# Substitutions in a minibinder against Heterodera cellulose binding protein

The target is cellulose binding protein from Heterodera.

Target sequence: MNWMHYCLIACFSIYYFNTVESSTINSVTVQVNKIENNEKGRQFNLKFTNQVYERVCHVDFRVDLPDTAKLDKYSKMVPIPDTCGQYALPKSLDLLPGETFDAQLTLLGHDGKPNVTVLNTNNIPTSKQCKK

Starting binder sequence: SLEKTLKLLVGRAKKAKSTEEFKEVFSLFYEVMKRNRVENSREVREAYAELKAAFEEFLAKKNQ

Predicted complex (target, then binder):
């Protein structure tokens, strides 16, 4: 299959879709996995997966820590102002069906792992583009 | 992941009941190919073959 096929498919489909947006609850799941690191606090990867046939443009989530842990560092996630422990994935987020996005955090302390709960998503039809 | 995305596209194509739905699937397939830069992989060719077969079957039934 060559670039001409890809171009024909794209041209054909652009004219066809002006569908209404829909949102679904809990369309994104998160998997928390420990990254081994003996010299620092404990590092974790947060893997968000789009489970539905929609485009996901926004994810808000909450991180609940064990009583003995404190958040040290984070990346690829943005604190939500005036909240305690709530974050958003970056504004550039654009997850197609089945795609994943990885964020990271590091805890101080010896025990437990973060409990991560997806709070909110912004889903649109796959034919549309995420707005900034 | 690419594998999960392609499975969702093929699944959607097999359930599609209108030309509009097939156009969405093919448009998304193109966007996926561009993002992953995997134009000639076996996985992509197999998925495209399944998408095409589903569309041809739909057309055959629509023309009855």
């Amino acid at each position: 299959m060559n670039w001409m096929h890809y171009c024909l498919i794209a041209c054909f489909s652009i004219y066809y879709f002006n569908t209404v947006e829909s949102s679904t609850i809990n369309s994104v799941t998160v998997q928390v996995n420990k990254i081994e690191n003996n010299e620092k606090g404990r590092q974790f990867n947060l893997k968000f997966t789009n489970q539905v046939y929609e485009r996901v443009c926004h994810v808000d989530f909450r991180v609940d820590l064990p009583d003995t842990a404190k958040l040290d560092k984070y990346s690829k996630m943005v604190p939500i102002p005036d909240t305690c422990g709530q974050y958003a994935l970056p504004k550039s987020l654009d997850l197609l069906p089945g795609e994943t996005f990885d964020a990271q955090l590091t805890l101080l302390g010896h025990d437990g792992k973060p409990n991560v709960t997806v709070l909110n998503t912004n889903n649109i039809p796959t034919s549309k583009q995420c707005k900034k | 992941s690419l594998e999960k995305t392609l499975k969702l596209l093929v699944g959607r194509a097999k359930k599609a009941k209108s030309t509009e739905e097939f156009k969405e699937v093919f448009s998304l397939f193109y966007e996926v190919m561009k993002r992953n830069r995997v134009e000639n992989s076996r996985e992509v060719r197999e998925a495209y073959a399944e998408l095409k077969a589903a569309f041809e079957e739909f057309l055959a039934k629509k023309n009855q």

All structures and outcomes here are computed, not measured, with each design judged at its predicted interface.

## 1. Leucine 8 to isoleucine

Changing leucine 8 to isoleucine in the binder's first helix is predicted to weaken binding. Leu8 packs against the target's Pro97, whereas the candidate has no reliable bound pose. Isoleucine is equally hydrophobic but branches nearer the backbone, so shape may matter here.

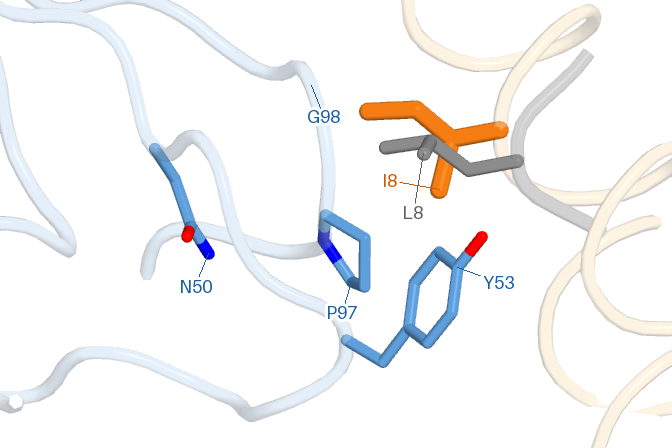
Leucine 8 to isoleucine near target Tyr53 and Pro97, with the old side chain gray, the new one orange and target residues blue. Each close-up shows one of several predicted models, with close polar atoms joined by dashes; the text follows the consensus of the predictions, so the two can differ.

## 2. Glutamate 24 to glutamine

In the second helix, glutamate 24 to glutamine is disfavored by the calculation. Glu24 only grazes the target's Ser127, yet its neutral counterpart leaves the complex uncertain. So faint a contact does not explain the loss.

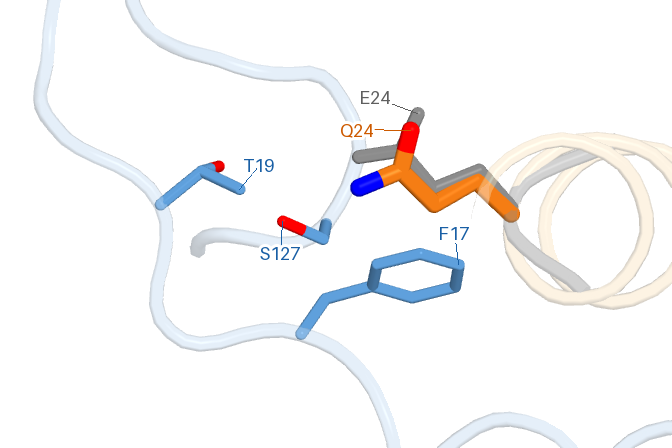
Glutamate 24 to glutamine, overlaid on the parent pose near target Ser127.

## 3. Tyrosine 48 to phenylalanine

With tyrosine 48 changed to phenylalanine in the third helix, the candidate is predicted to bind worse. Tyr48 has no stable target contact, so the interface offers no reason why removing its hydroxyl leaves the pose unresolved.

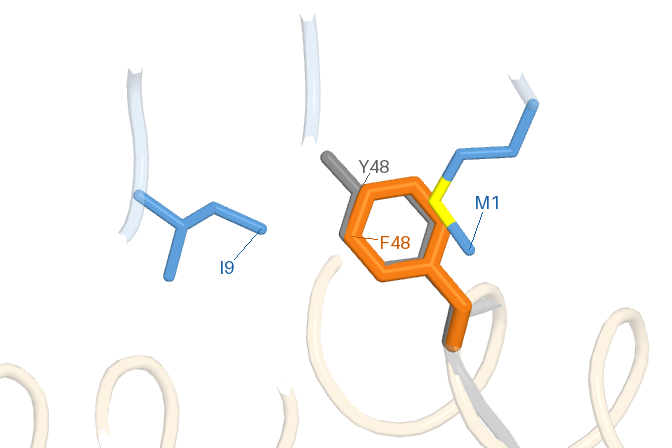
Tyrosine 48 to phenylalanine, overlaid on the parent pose near target Met1 and Ile9.

## 4. Glutamate 24 to aspartate

Glutamate 24 to aspartate is predicted to strengthen binding greatly, and this candidate becomes the parent sequence. Asp24 still brushes the target's Ser127 and now also its Tyr53. These light contacts hardly account for the gain, although the contrast with glutamine suggests that a short, charged side chain suits the position.

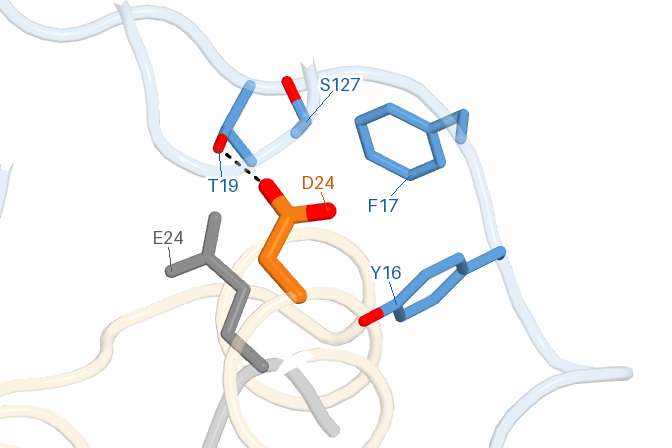
Glutamate 24 to aspartate near target Phe17, Thr19 and Ser127.

## 5. Leucine 9 to methionine, glutamate 31 to phenylalanine

Together, leucine 9 to methionine and glutamate 31 to phenylalanine are strongly disfavored by the calculation. In the parent sequence, Leu9 of the first helix rests on the target's Tyr53, while Glu31 of the second forms a salt bridge with target Arg55. The candidate finds no dependable pose. Phenylalanine cannot keep that charge pair, but this candidate does not separate the two effects.

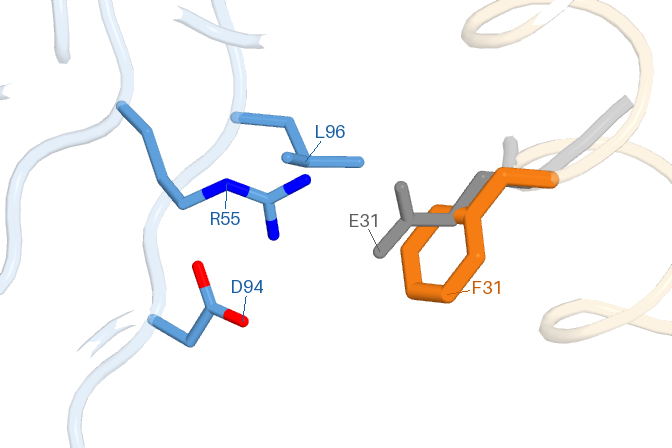
Glutamate 31 to phenylalanine, overlaid on the parent pose near target Arg55, Asp94 and Leu96.

## 6. Lysine 4 to leucine

Replacing lysine 4 with leucine in the first helix gives a large predicted gain in binding, and the substitution is kept. Lys4 lies against the target's Thr49, Gln51 and Gly98 and hydrogen-bonds to Gln51. Leu4 retains only the packing on Gln51 and Gly98.

The binder also shifts. Its Leu8 meets target Val52, its Val32 meets target Leu96, and its Asn36 hydrogen-bonds to target Glu99. Meanwhile, binder Thr5 loses its packing on target Pro97 and a hydrogen bond to the Glu99 backbone. The benefit may come from this reseating and from no longer holding a charge against a largely uncharged patch.

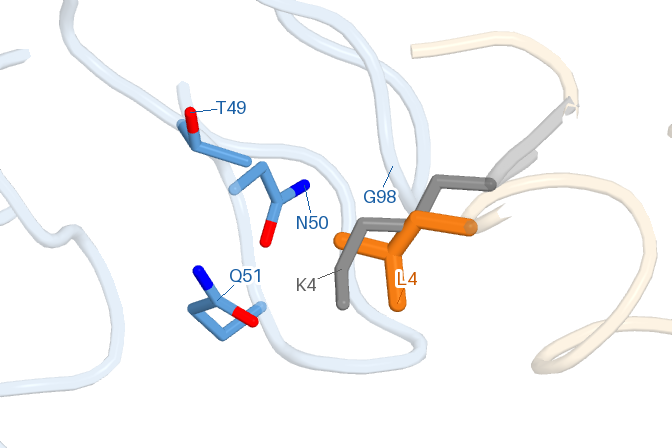
Lysine 4 to leucine near target Thr49, Gln51 and Gly98.

## 7. Glutamate 50 to glutamine

Glutamate 50 to glutamine leaves predicted binding essentially unchanged. Neither side chain at this third-helix position makes a lasting target contact, and the parent sequence stands.

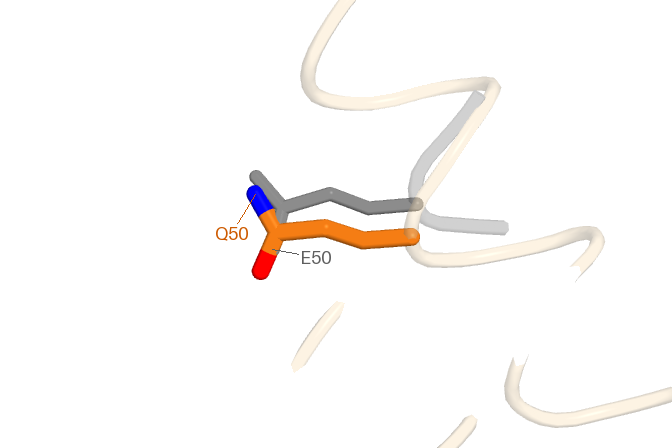
Glutamate 50 to glutamine, with no target residue near enough to draw.

## 8. Leucine 9 to valine, valine 32 to alanine

A candidate combining leucine 9 to valine with valine 32 to alanine is predicted to bind much worse. The binder's Leu9 and Val32 cover the target's Tyr53 and Leu96, respectively. With both shortened, no convincing complex emerges. Lost hydrophobic packing is a plausible cause, though either substitution could be responsible.

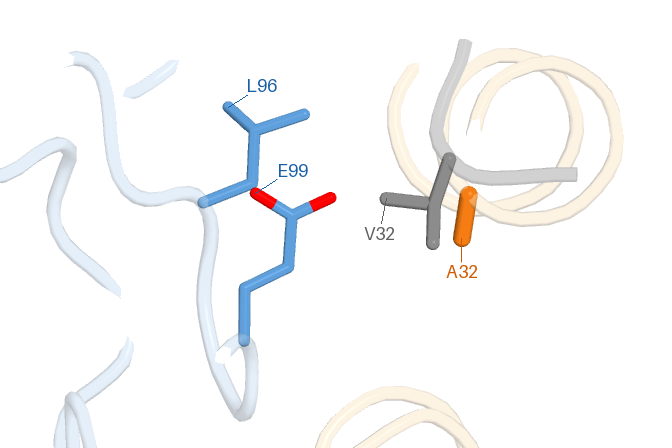
Valine 32 to alanine, overlaid on the parent pose near target Leu96 and Glu99.

## 9. Threonine 5 to serine, leucine 9 to isoleucine

The calculation favors threonine 5 to serine paired with leucine 9 to isoleucine, and both first-helix substitutions enter the parent sequence. Ser5 keeps a hydroxyl and, like threonine, hydrogen-bonds to the backbone of the target's Pro97. Ile9 touches target Tyr53 more lightly than leucine does. Elsewhere, binder Arg35 gains packing against target Glu99, while binder Asn36 loses its hydrogen bond to that residue. This exchange gives no clear explanation, and neither substitution can be credited alone.

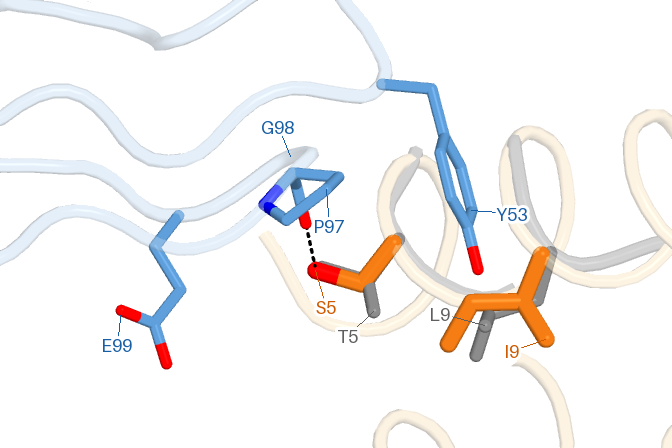
Threonine 5 to serine and leucine 9 to isoleucine near target Tyr53 and Pro97.

## 10. Leucine 4 to glutamine

Leucine 4 to glutamine is predicted to weaken binding. Both side chains pack on the target's Gly98, so the contacts do not distinguish them. Since leucine also outperforms lysine, a nonpolar group probably fits best here, being easier to shield from water.

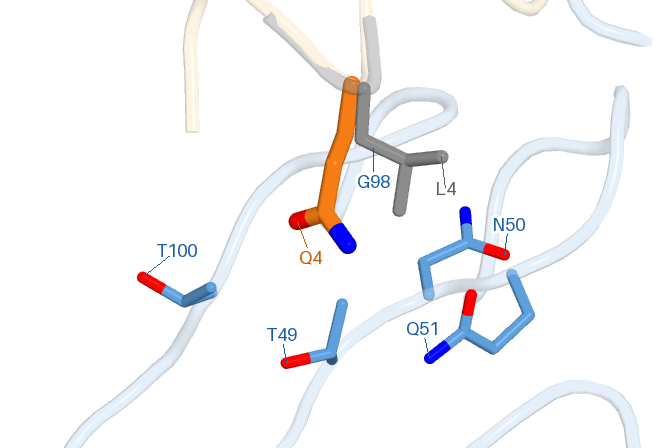
Leucine 4 to glutamine near target Gln51 and Gly98.

## 11. Leucine 28 to threonine, glutamate 31 to tyrosine

Leucine 28 to threonine with glutamate 31 to tyrosine sharply weakens predicted binding. Leu28, in the second helix, nestles among the target's Tyr53, Leu96, Pro97 and Thr126, and Glu31 pairs with target Arg55. The candidate cannot be placed reliably. A hydroxyl in a mostly nonpolar site and the missing salt bridge could each contribute.

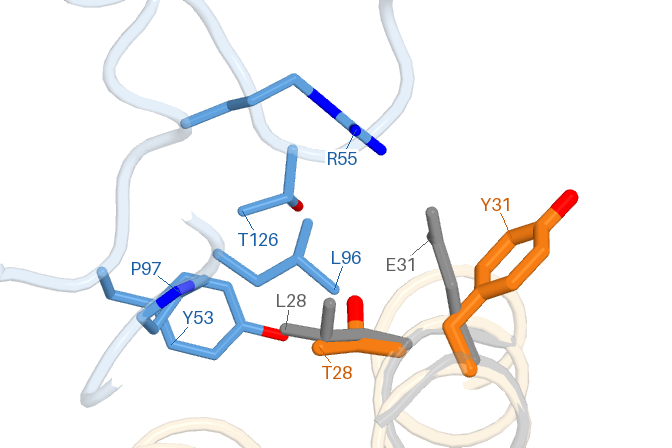
Leucine 28 to threonine and glutamate 31 to tyrosine, overlaid on the parent pose near target Tyr53, Arg55 and Leu96.

## 12. Glutamate 31 to aspartate

Shortening glutamate 31 to aspartate is disfavored by the calculation. The charge remains, but the salt bridge to the target's Arg55 disappears, and packing on its Leu96 fades to a glancing touch. The position appears to need glutamate's reach as well as its charge.

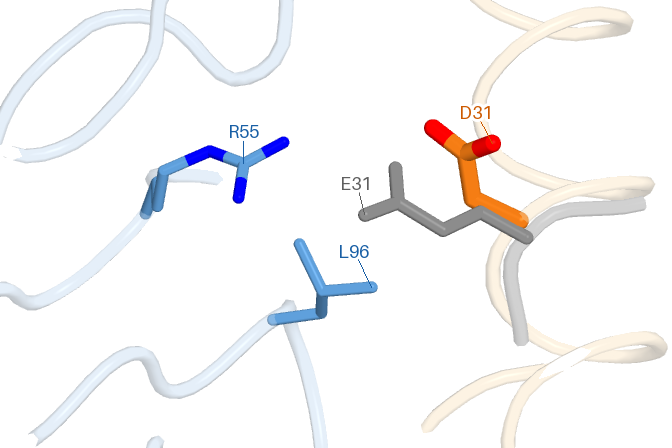
Glutamate 31 to aspartate near target Arg55 and Leu96.

## 13. Serine 1 to phenylalanine

At the binder's N-terminus, serine 1 to phenylalanine is predicted to weaken binding severely. Ser1 makes a backbone-to-backbone hydrogen bond with the target's Gly98, and the candidate has no well-defined pose. Phenylalanine has the same backbone groups, so its ring may simply be too bulky for this close approach.

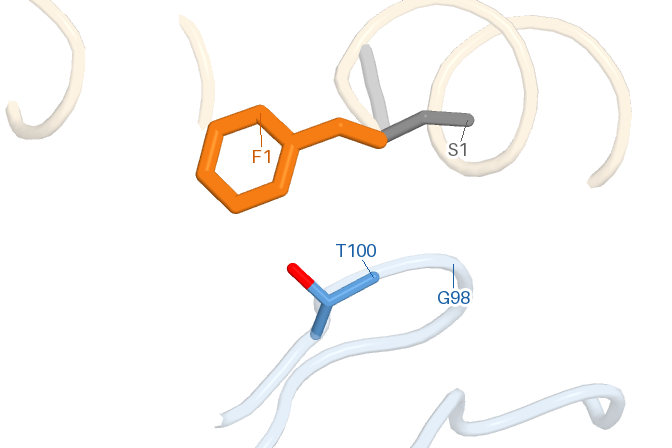
Serine 1 to phenylalanine, overlaid on the parent pose near target Gly98 and Thr100.

## 14. Glutamate 31 to phenylalanine

On its own, glutamate 31 to phenylalanine is strongly disfavored by the calculation. A ring might in principle pack on the target's Leu96, but it cannot replace the salt bridge with Arg55, and the pose becomes uncertain. This substitution could therefore suffice to explain candidate 5.

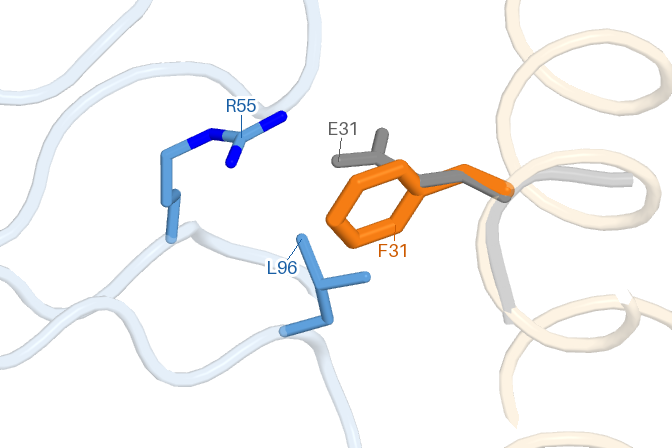
Glutamate 31 to phenylalanine, overlaid on the parent pose near target Arg55 and Leu96.

## 15. Leucine 28 to tyrosine, glutamate 31 to leucine, arginine 35 to leucine

Changing leucine 28 to tyrosine, glutamate 31 to leucine and arginine 35 to leucine yields a candidate predicted to bind far worse. In the parent sequence, Arg35 forms salt bridges with the target's Asp94 and Glu99 and hydrogen-bonds to the Asp94 backbone, despite lying near the like-charged target Arg55. Leucines can supply neither these interactions nor the salt bridge of Glu31, and tyrosine may crowd position 28. No credible pose remains, and the individual costs are unknown.

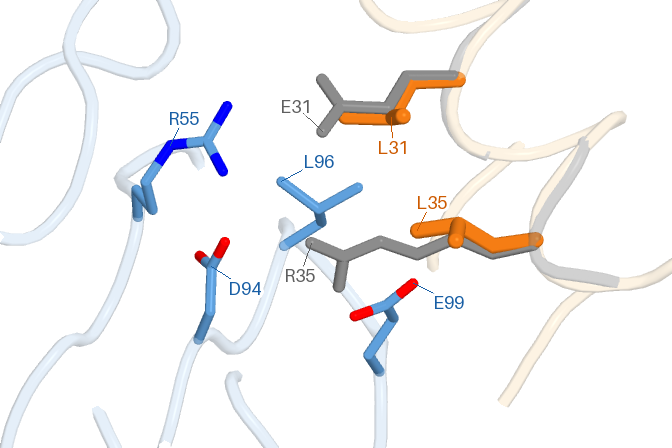
Arginine 35 to leucine and glutamate 31 to leucine, overlaid on the parent pose near target Arg55, Asp94 and Glu99.

## 16. Leucine 28 to valine, asparagine 40 to aspartate, lysine 62 to asparagine

Leucine 28 to valine, asparagine 40 to aspartate and lysine 62 to asparagine are together predicted to strengthen binding, and all are carried forward. Val28 gives up the target's Leu96 but stays against its Tyr53, Pro97 and Thr126. Binder Asp24 now hydrogen-bonds to target Tyr53 and Thr126, and binder Leu8 reaches target Gln51, while binder Arg35 loses its packing on target Glu99.

The smaller valine may let the second helix settle closer. Positions 40, in a loop, and 62, in the third helix, make no persistent target contact before or after, but their contribution cannot be excluded.

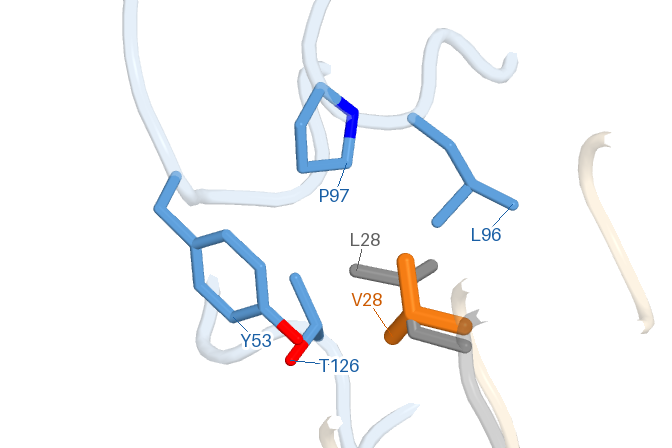
Leucine 28 to valine near target Tyr53, Leu96, Pro97 and Thr126.

## 17. Glutamate 3 to serine, glutamate 50 to glutamine

The calculation is indifferent to glutamate 3 to serine combined with glutamate 50 to glutamine. These first- and third-helix positions do not engage the target in either form, so their charges appear dispensable. The parent sequence is retained.

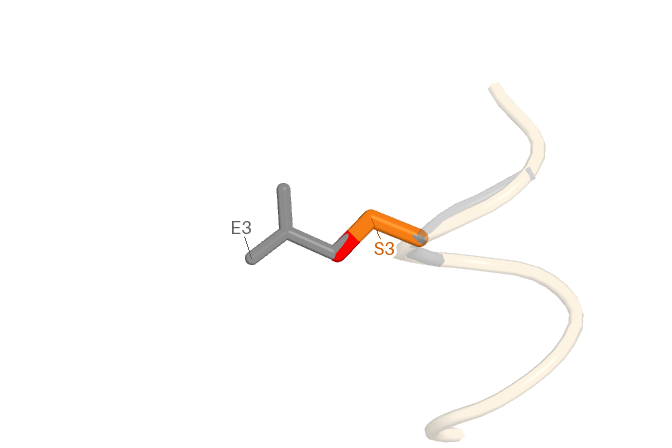
Glutamate 3 to serine, with no target residue near enough to draw.

## What the target asks of a binder

Candidate 16 is the best overall, with a confidently modelled interface and much stronger predicted binding than the starting design. It carries Leu4, Ser5, Ile9, Asp24, Val28, Asp40 and Asn62.

Final binder sequence: SLELSLKLIVGRAKKAKSTEEFKDVFSVFYEVMKRNRVEDSREVREAYAELKAAFEEFLAKNNQ

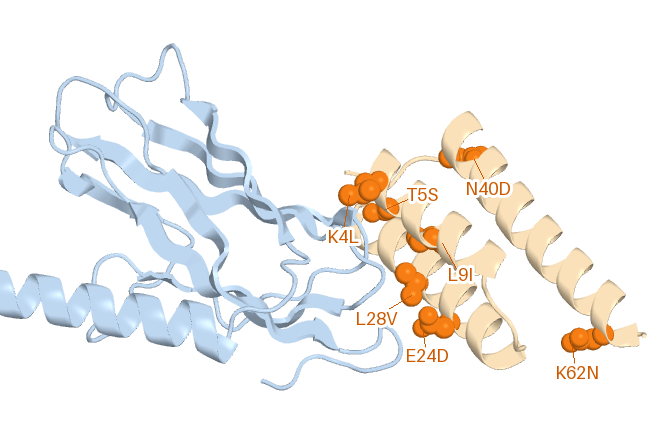
The final complex, with the target pale blue, the binder pale orange and side chains that differ from the start as orange spheres.

Along the binder's first helix, the predictions favor leucine at position 4, against target Gln51 and Gly98, and leucine at 8, against target Gln51, Val52 and Pro97. Small serines at 1 and 5 hydrogen-bond to the target backbone at Gly98 and Pro97, the first through its own backbone. The binder's Ile9 and Arg12 lean on target Tyr53.

On the second helix, they favor aliphatic side chains at 28 and 32, covering target Tyr53, Pro97 and Leu96, with polar partners around them. Short Asp24 hydrogen-bonds to target Tyr53, Thr126 and the Ser127 backbone. The longer Glu31 reaches target Arg55, Arg35 pairs with target Asp94 and Glu99, and Asn36 hydrogen-bonds to that same Glu99.

The predictions disfavor a bulky ring at binder position 1, lysine or glutamine at 4, isoleucine at 8, longer side chains at 24 and every replacement tried for Glu31. Removing the hydroxyl of binder Tyr48 is also disfavored, despite its lack of steady target contact. Shrinking positions 9 and 32 together, or making the charged face of the second helix hydrophobic, likewise calls for caution.